The target is a globin from Catenulisporales.

Target sequence: MSESQNQSQWERVGGEAAIKAVLDRFYEGVLDEPQLAGFFESVAVDDIKPHMAEVLQVVLGGPGARTDIDLAGYLTEAHADLGVSLSDFELTGKVLLDTLEEFSVPDDIVETIEGVLATVQPFVVAA

Starting antibody Fv, numbered sequentially along each chain: VH: QVQLLESGGGLVQPGGSLRLSCAASGFDLSYYTMSWVRQAPGKGLEWVSGITPGFARKYYADSVKGRFTISRDNSKNTLYLQMNSLRAEDTAVYYCARLRVDSYDSYYFDYWGQGTLVTVSS VL: QSVLTQPPSASGTPGQRVTISCSGSSSLLGVTAVSWYQQLPGTAPKLLIYKNNERPSGVPDRFSGSKSGTSASLAISGLQSEDEADYYCSAFDFSRRAHVFGGGTKLTVL

This is the structural model for those sequences.
């Protein structure tokens, strides 16, 4: 068994450089969706990407990942009063998963990200 | 550790303007809703304004709406309050405070600065 | 609009138990948790209780909180002279996304 030699999912996906490329493509896809683009009319995507990158670093076990972020509190406050519907959330998730497929991300990493999407949904979707 | 340090208070005439700053250290301000809370001399605490993480939505107490503007500069880890059209009733110590949200229904300020005094003399 | 009501003062002798009440509307205390803040003379407020009854690290267990319906209570057992301070309850108004503080209770240790 080679557990001591296994890379984190973060390292296996290609680390910071690969995640930046994925997120750039992801947000291009989001802004191309008429259903989603309106959420970004008054905010620059570049103000949001660093937080998404840091969340993915935590999720995928990247070196130096923050362990003290209150992720539920952050997501709740960031999405408060935006009116994100379940349909909006599901479309966003599809754009992300399609982007991961485009980059040939390994299936186990895609499954990790799918699980996180399910976990964070209650903090993002409007009650 | 976590520290919040307010500055920019002082004496100002009615109708004047003042800009408060709150320098944060020991945490990344961009992940939290940050608020200003004030206390007039001999009085209780009054929430003034808050700014959310991410989309940076801004909220104000009715008493300051249209006169005060909250903002932040994440690159400087600093929160601001621009106060315009100041009135005698705005005289108070102004505190910067960090908001936590727990269990979707629990909202509380876990860290406070030491405050900065604003005096609006009539 | 939204109001949290506290008695303006409370008192006790060292070693006794003191309670401080906080009441509000069902649309406020009926739907959100209460937090409590201690303000020693000449200092900033400090978080004492959150989530109705939880203590942050460093707050002694002689401080306790409870909430039932539209009423919340802070209890201080084994009262000490250093507990002499102002105490504020607070809750969140979801409709305005505004924080509401009670008027404060001045605790005197006799």

All structures and binding effects described here are computed, not measured.

## Trial 1

Heavy Y31W, in CDR-H1, is expected to help greatly. The tyrosine lies against target H51, E54, I69 and Y74 and hydrogen-bonds to E54. Tryptophan gives up that bond but keeps all four neighbours and reaches target V55, so broad ring contact seems to matter more here than a hydroxyl. This design becomes the running best.

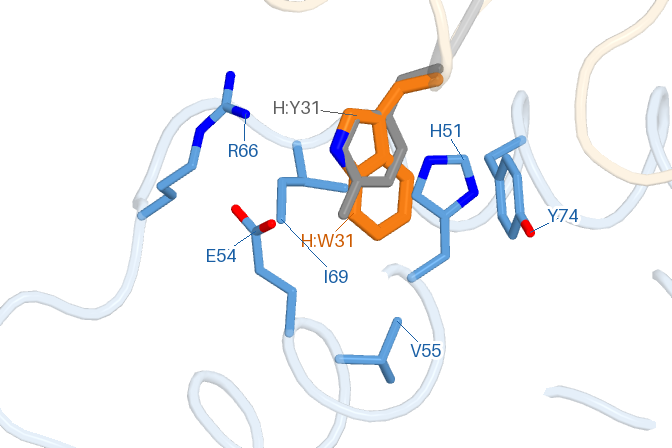
Heavy Y31W beside target H51, E54, V55, I69 and Y74, with the old side chain gray, the new one orange and target residues blue. Only one of the repeated predictions is pictured each time, with dashes for its possible hydrogen bonds; some don't hold up in repeat predictions, and the text doesn't count them.

## Trial 2

Together, heavy Y32Q and R57N are expected to hurt badly. In CDR-H1, glutamine loses the tyrosine's faint contact with target D68 and D70. In CDR-H2, arginine rests on target D81 and L82, whereas asparagine hydrogen-bonds to the A80 backbone. Removing a long, positive side chain beside an aspartate may be the cost, though neither change is isolated. Both are dropped.

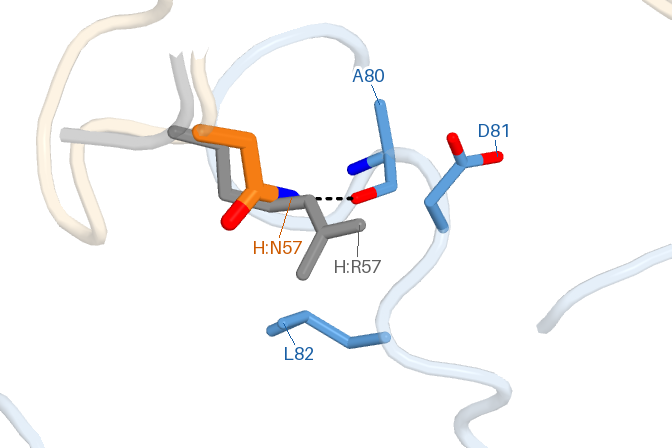
Heavy R57N near target A80, D81 and L82.

## Trial 3

Heavy R57K with heavy L99R is expected to help. Lysine stays against target D81 but leaves L82. In CDR-H3, the leucine only grazes target E77, while arginine forms a salt bridge with it. Light R97 switches its own bridge from target E77 to D81, and heavy V101 gains target G73 and T76. Giving each acid its own positive partner plausibly explains the gain. Both changes join the running best.

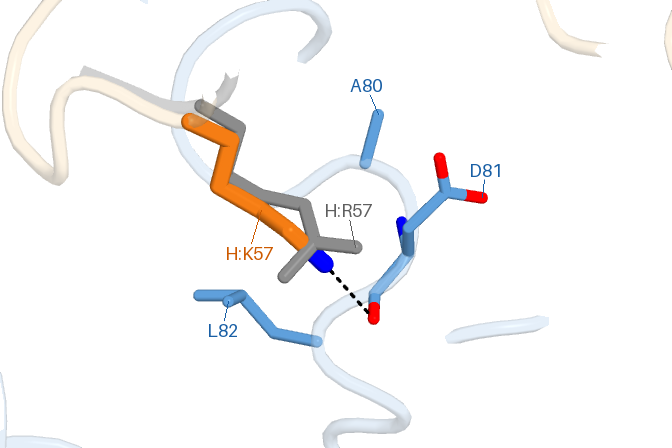
Heavy R57K near target A80, D81 and L82.

## Trial 4

The pair heavy F55Y and F109L is expected to hurt considerably. At CDR-H2 position 55, phenylalanine nestles among target F39, F40, V43, I48 and L82; tyrosine keeps only V43. Light R97 also loses target D81. The hydroxyl may fit this hydrophobic patch poorly with the loop as it stands, although heavy 109, which has no stable target contact, could act indirectly. Neither change is kept.

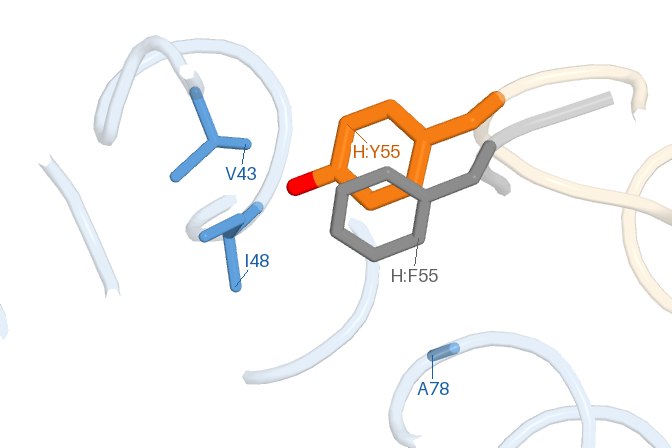
Heavy F55Y near target V43, I48 and A78, with the old binder laid onto the new pose.

## Trial 5

Heavy D28E, K57R and Y59D, plus light R97L, are expected to hurt a great deal. Heavy 28 still bridges to target R66 and sits near the like-charged E54, while heavy R57 hydrogen-bonds to the target A80 backbone. Target D81 loses both its hydrogen bond from heavy Y59 and its salt bridge from light R97, and the pose shifts. Depriving that acid of its partners is a likely cause. The running best stands.

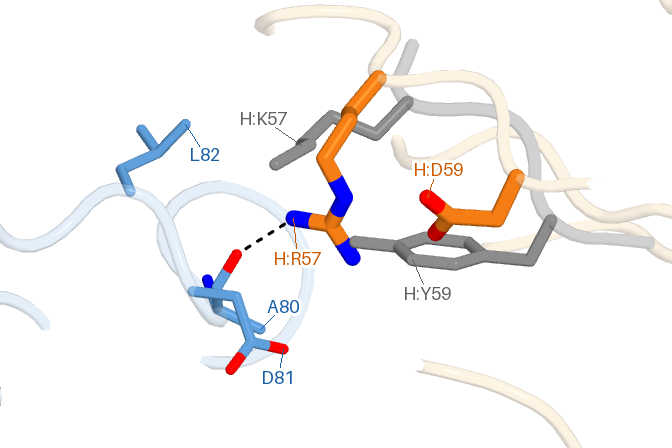
Heavy K57R and Y59D near target A80, D81 and L82.

## Trial 6

Combining heavy T52I, P53V, R100K and Y107L is expected to hurt severely. Heavy 52 just brushes target E77 either way. Valine keeps the proline's contacts with target Y74 and E77 but loses A78. Lysine fails to retain the arginine's salt bridge to target D70, and leucine loses the tyrosine's faint touch on target T76 and E77. These losses may add up, and the set is discarded.

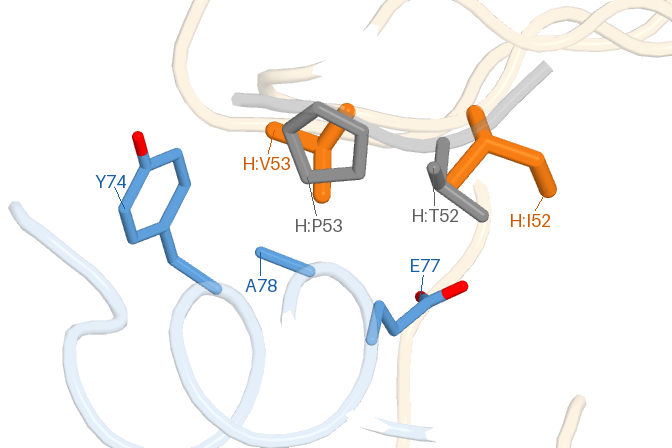
Heavy P53V and T52I near target Y74, E77 and A78.

## Trial 7

Heavy W31F and Y59L are expected to hurt substantially. Phenylalanine keeps most of the tryptophan's neighbours but exchanges target V55 for R66. Leucine touches target D81 yet cannot hydrogen-bond to it as tyrosine does. The smaller ring, the missing bond or both could be responsible. The running best is unchanged.

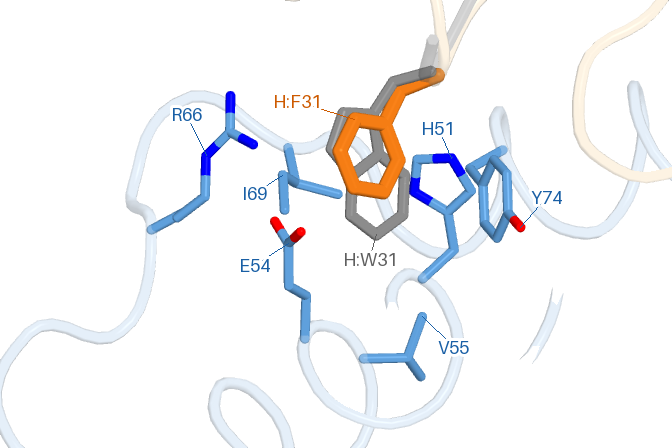
Heavy W31F among target H51, E54, V55, R66, I69 and Y74.

## Trial 8

Heavy S30T with V101L is expected to make little difference. Threonine preserves the serine's hydrogen bond to target H51, and leucine stays on target T76 and E77 while losing G73. Both positions seem to tolerate these similar side chains, but neither change is carried forward.

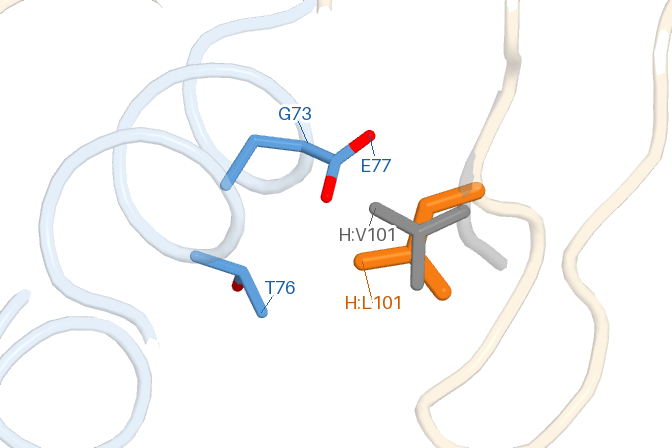
Heavy V101L near target G73, T76 and E77.

## Trial 9

Made together, heavy W31F and F55Y are expected to hurt sharply. The variant has no reliable pose, so its contacts cannot be read. It alters the two rings with the widest hydrophobic contact, one around target V55 and Y74 and the other around target F40 and I48, which may be too much at once. Both changes are set aside.

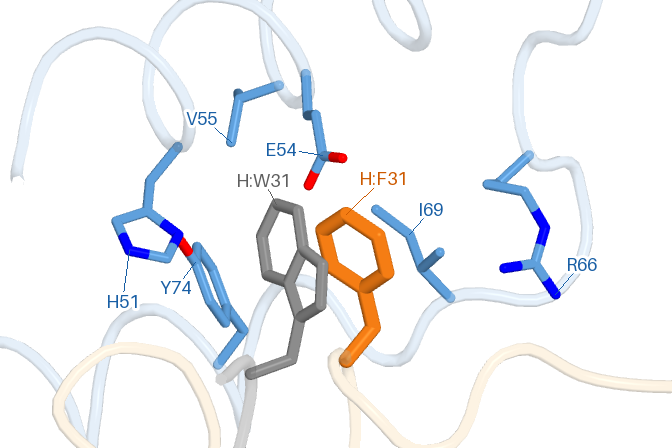
Heavy W31F with target H51, E54, V55, R66, I69 and Y74.

## Trial 10

Heavy S30N and V101H are expected to hurt markedly. Asparagine replaces the serine's hydrogen bond to target H51 with a backbone-mediated one and adds another to the target D47 backbone. Histidine keeps target T76 and E77 but loses G73, as leucine did without penalty. Heavy D28 also loses its bridge to target R66. These contacts do not clearly explain so large a drop. The running best stays.

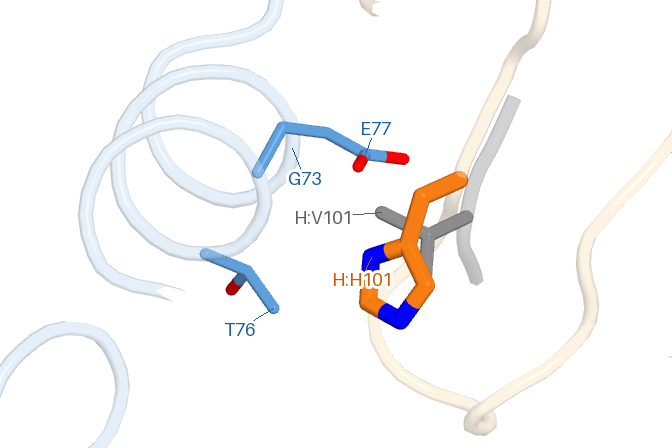
Heavy V101H near target G73, T76 and E77.

## Trial 11

Heavy T33I, G54A and F55K, with light R97K, are expected to hurt greatly. No dependable pose emerges. Isoleucine cannot make the threonine's hydrogen bond to target E77, and lysine puts a charge where heavy F55 meets hydrophobic residues. Either could be costly, but the other changes cannot be ruled out. All are dropped.

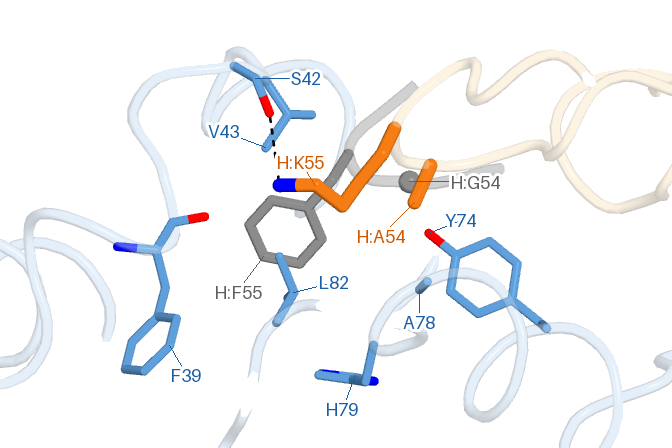
Heavy F55K and G54A near target F39, V43, Y74, A78 and L82.

## Trial 12

The combination of heavy S30N, T33I, R99Y and Y107T is expected to hurt badly. Its placement on the target is uncertain. It removes both the hydroxyl of heavy T33 and the charge of heavy R99, so target E77 probably loses a hydrogen bond and a salt bridge together. None of it is kept.

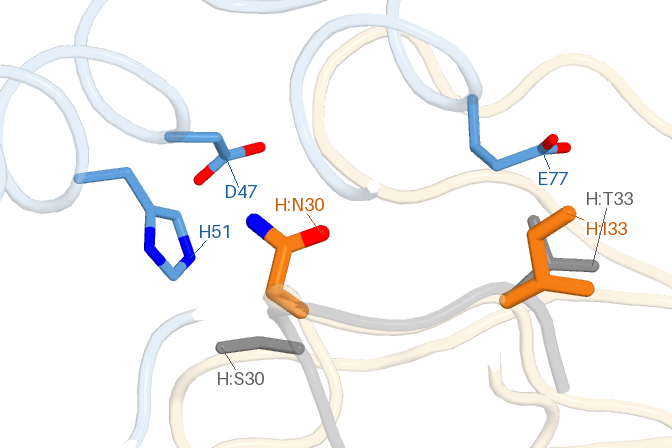
Heavy S30N and T33I near target D47, H51 and E77.

## Trial 13

Heavy T33V, G54I, V101I and Y107H are expected to hurt considerably. Heavy I54 packs against target I48, H51, Y74 and A78, where glycine makes almost no contact. Heavy V33 touches target E77 without a hydrogen bond, heavy H107 supplies one, and heavy I101 loses target T76. Light R97 moves its salt bridge from target D81 to E77, and the bridges to target R66 and D70 vanish. The polar losses may outweigh the added packing. The running best holds.

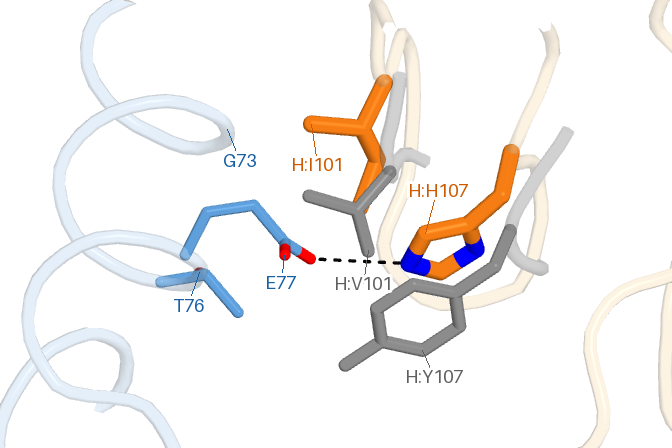
Heavy V101I and Y107H near target G73, T76 and E77.

## Trial 14

On its own, heavy K57E is expected to hurt severely. The lysine rests against target D81, and with glutamate no trustworthy pose is found. Repulsion between the two acids is the likely reason, and lysine stays.

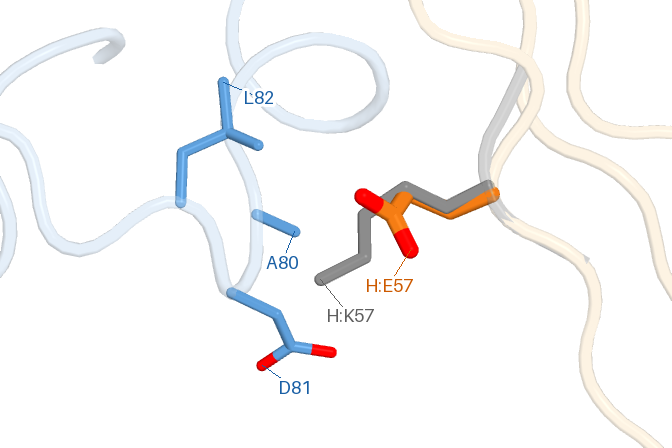
Heavy K57E near target A80, D81 and L82, with the variant laid onto the earlier design's pose.

## Trial 15

Heavy G54I, F55Y and Y104E, plus light H99V, are expected to help. Isoleucine packs against target I48, Y74 and A78. Tyrosine gives up the phenylalanine's contact with target F40 and I48, but keeps V43 and L82 and hydrogen-bonds to the F39 backbone. Light R97 leaves target D81 for A80. Heavy 104 and light 99 have no stable target contact before or after.

G54I and F55Y each appeared in poorer designs earlier. They may complement each other, with isoleucine covering target I48 as tyrosine finds a partner for its hydroxyl, though no variant isolates the pair. All four changes enter the running best.

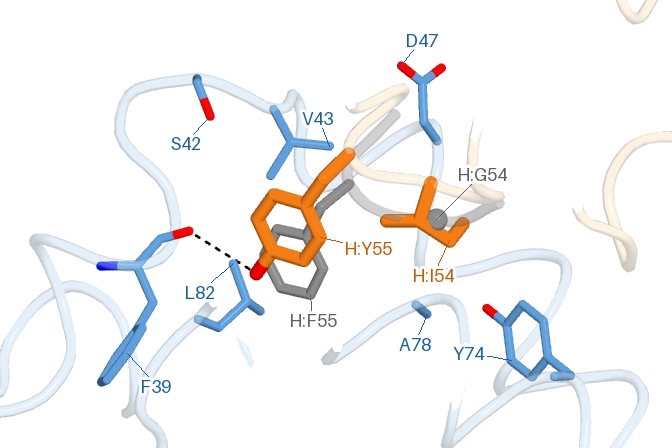
Heavy F55Y and G54I near target F39, V43, Y74, A78 and L82.

## Trial 16

Heavy W31S with light R97M is expected to hurt a great deal. The pose is too uncertain to show new contacts. Serine is far too small to span the tryptophan's patch on target H51, E54, V55, I69 and Y74, while methionine removes a positive charge beside target A80. Either may contribute, and both are dropped.

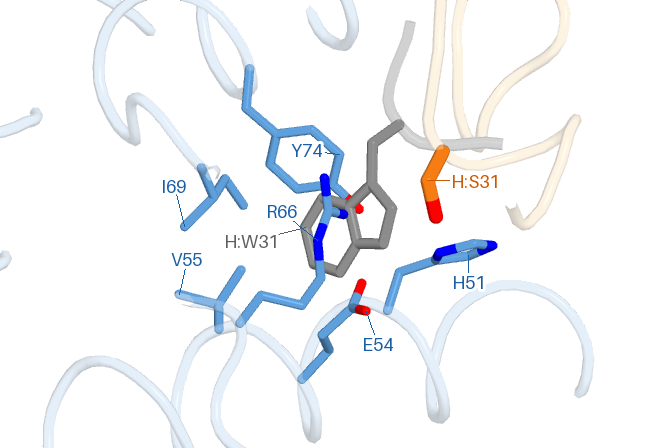
Heavy W31S with target H51, E54, V55, R66, I69 and Y74.

## What the predictions favor

The overall best comes from trial 15 and is predicted to bind far better than the start, with a confidently modelled interface. It carries heavy Y31W, G54I, F55Y, R57K, L99R and Y104E, and light H99V.

Final sequence: VH: QVQLLESGGGLVQPGGSLRLSCAASGFDLSWYTMSWVRQAPGKGLEWVSGITPIYAKKYYADSVKGRFTISRDNSKNTLYLQMNSLRAEDTAVYYCARRRVDSEDSYYFDYWGQGTLVTVSS VL: QSVLTQPPSASGTPGQRVTISCSGSSSLLGVTAVSWYQQLPGTAPKLLIYKNNERPSGVPDRFSGSKSGTSASLAISGLQSEDEADYYCSAFDFSRRAVVFGGGTKLTVL

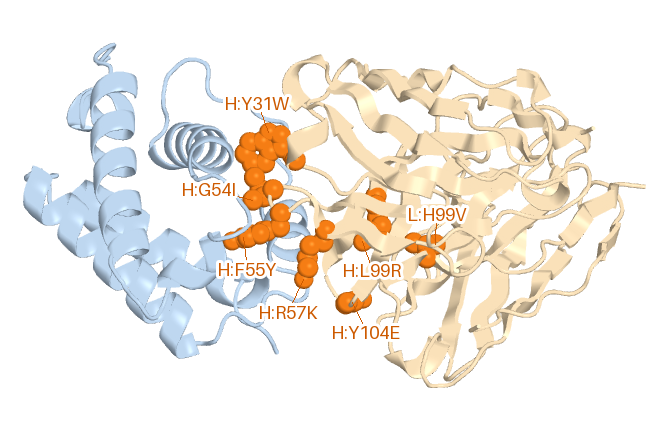
The whole final complex, with the target pale blue, the binder pale orange and side chains that differ from the start as orange spheres.

The predictions favor two hydrophobic anchors. One is tryptophan at heavy 31, covering target H51, V55, I69 and Y74; it is the only gain traced to a single change. The other is CDR-H2, where heavy P53, I54 and an aromatic ring at 55 cover target V43, I48, Y74, A78 and L82. Tyrosine at heavy 55 is favored only in the design that also has I54.

Around these anchors, the target's acids suit positive charges and hydrogen-bond donors: heavy R100 for D70, heavy R99 and T33 for E77, and heavy K57 and Y59 for D81, with light R97 nearby. A small hydroxyl side chain at heavy 30 serves target H51, and valine or leucine at heavy 101 suits target T76 and E77.

The clearest thing to avoid is an acid at heavy 57. On the weaker evidence of combined changes, the predictions also disfavor a smaller side chain at heavy 31, a charge at heavy 55, and removing the polar partners of target D70, E77 and D81.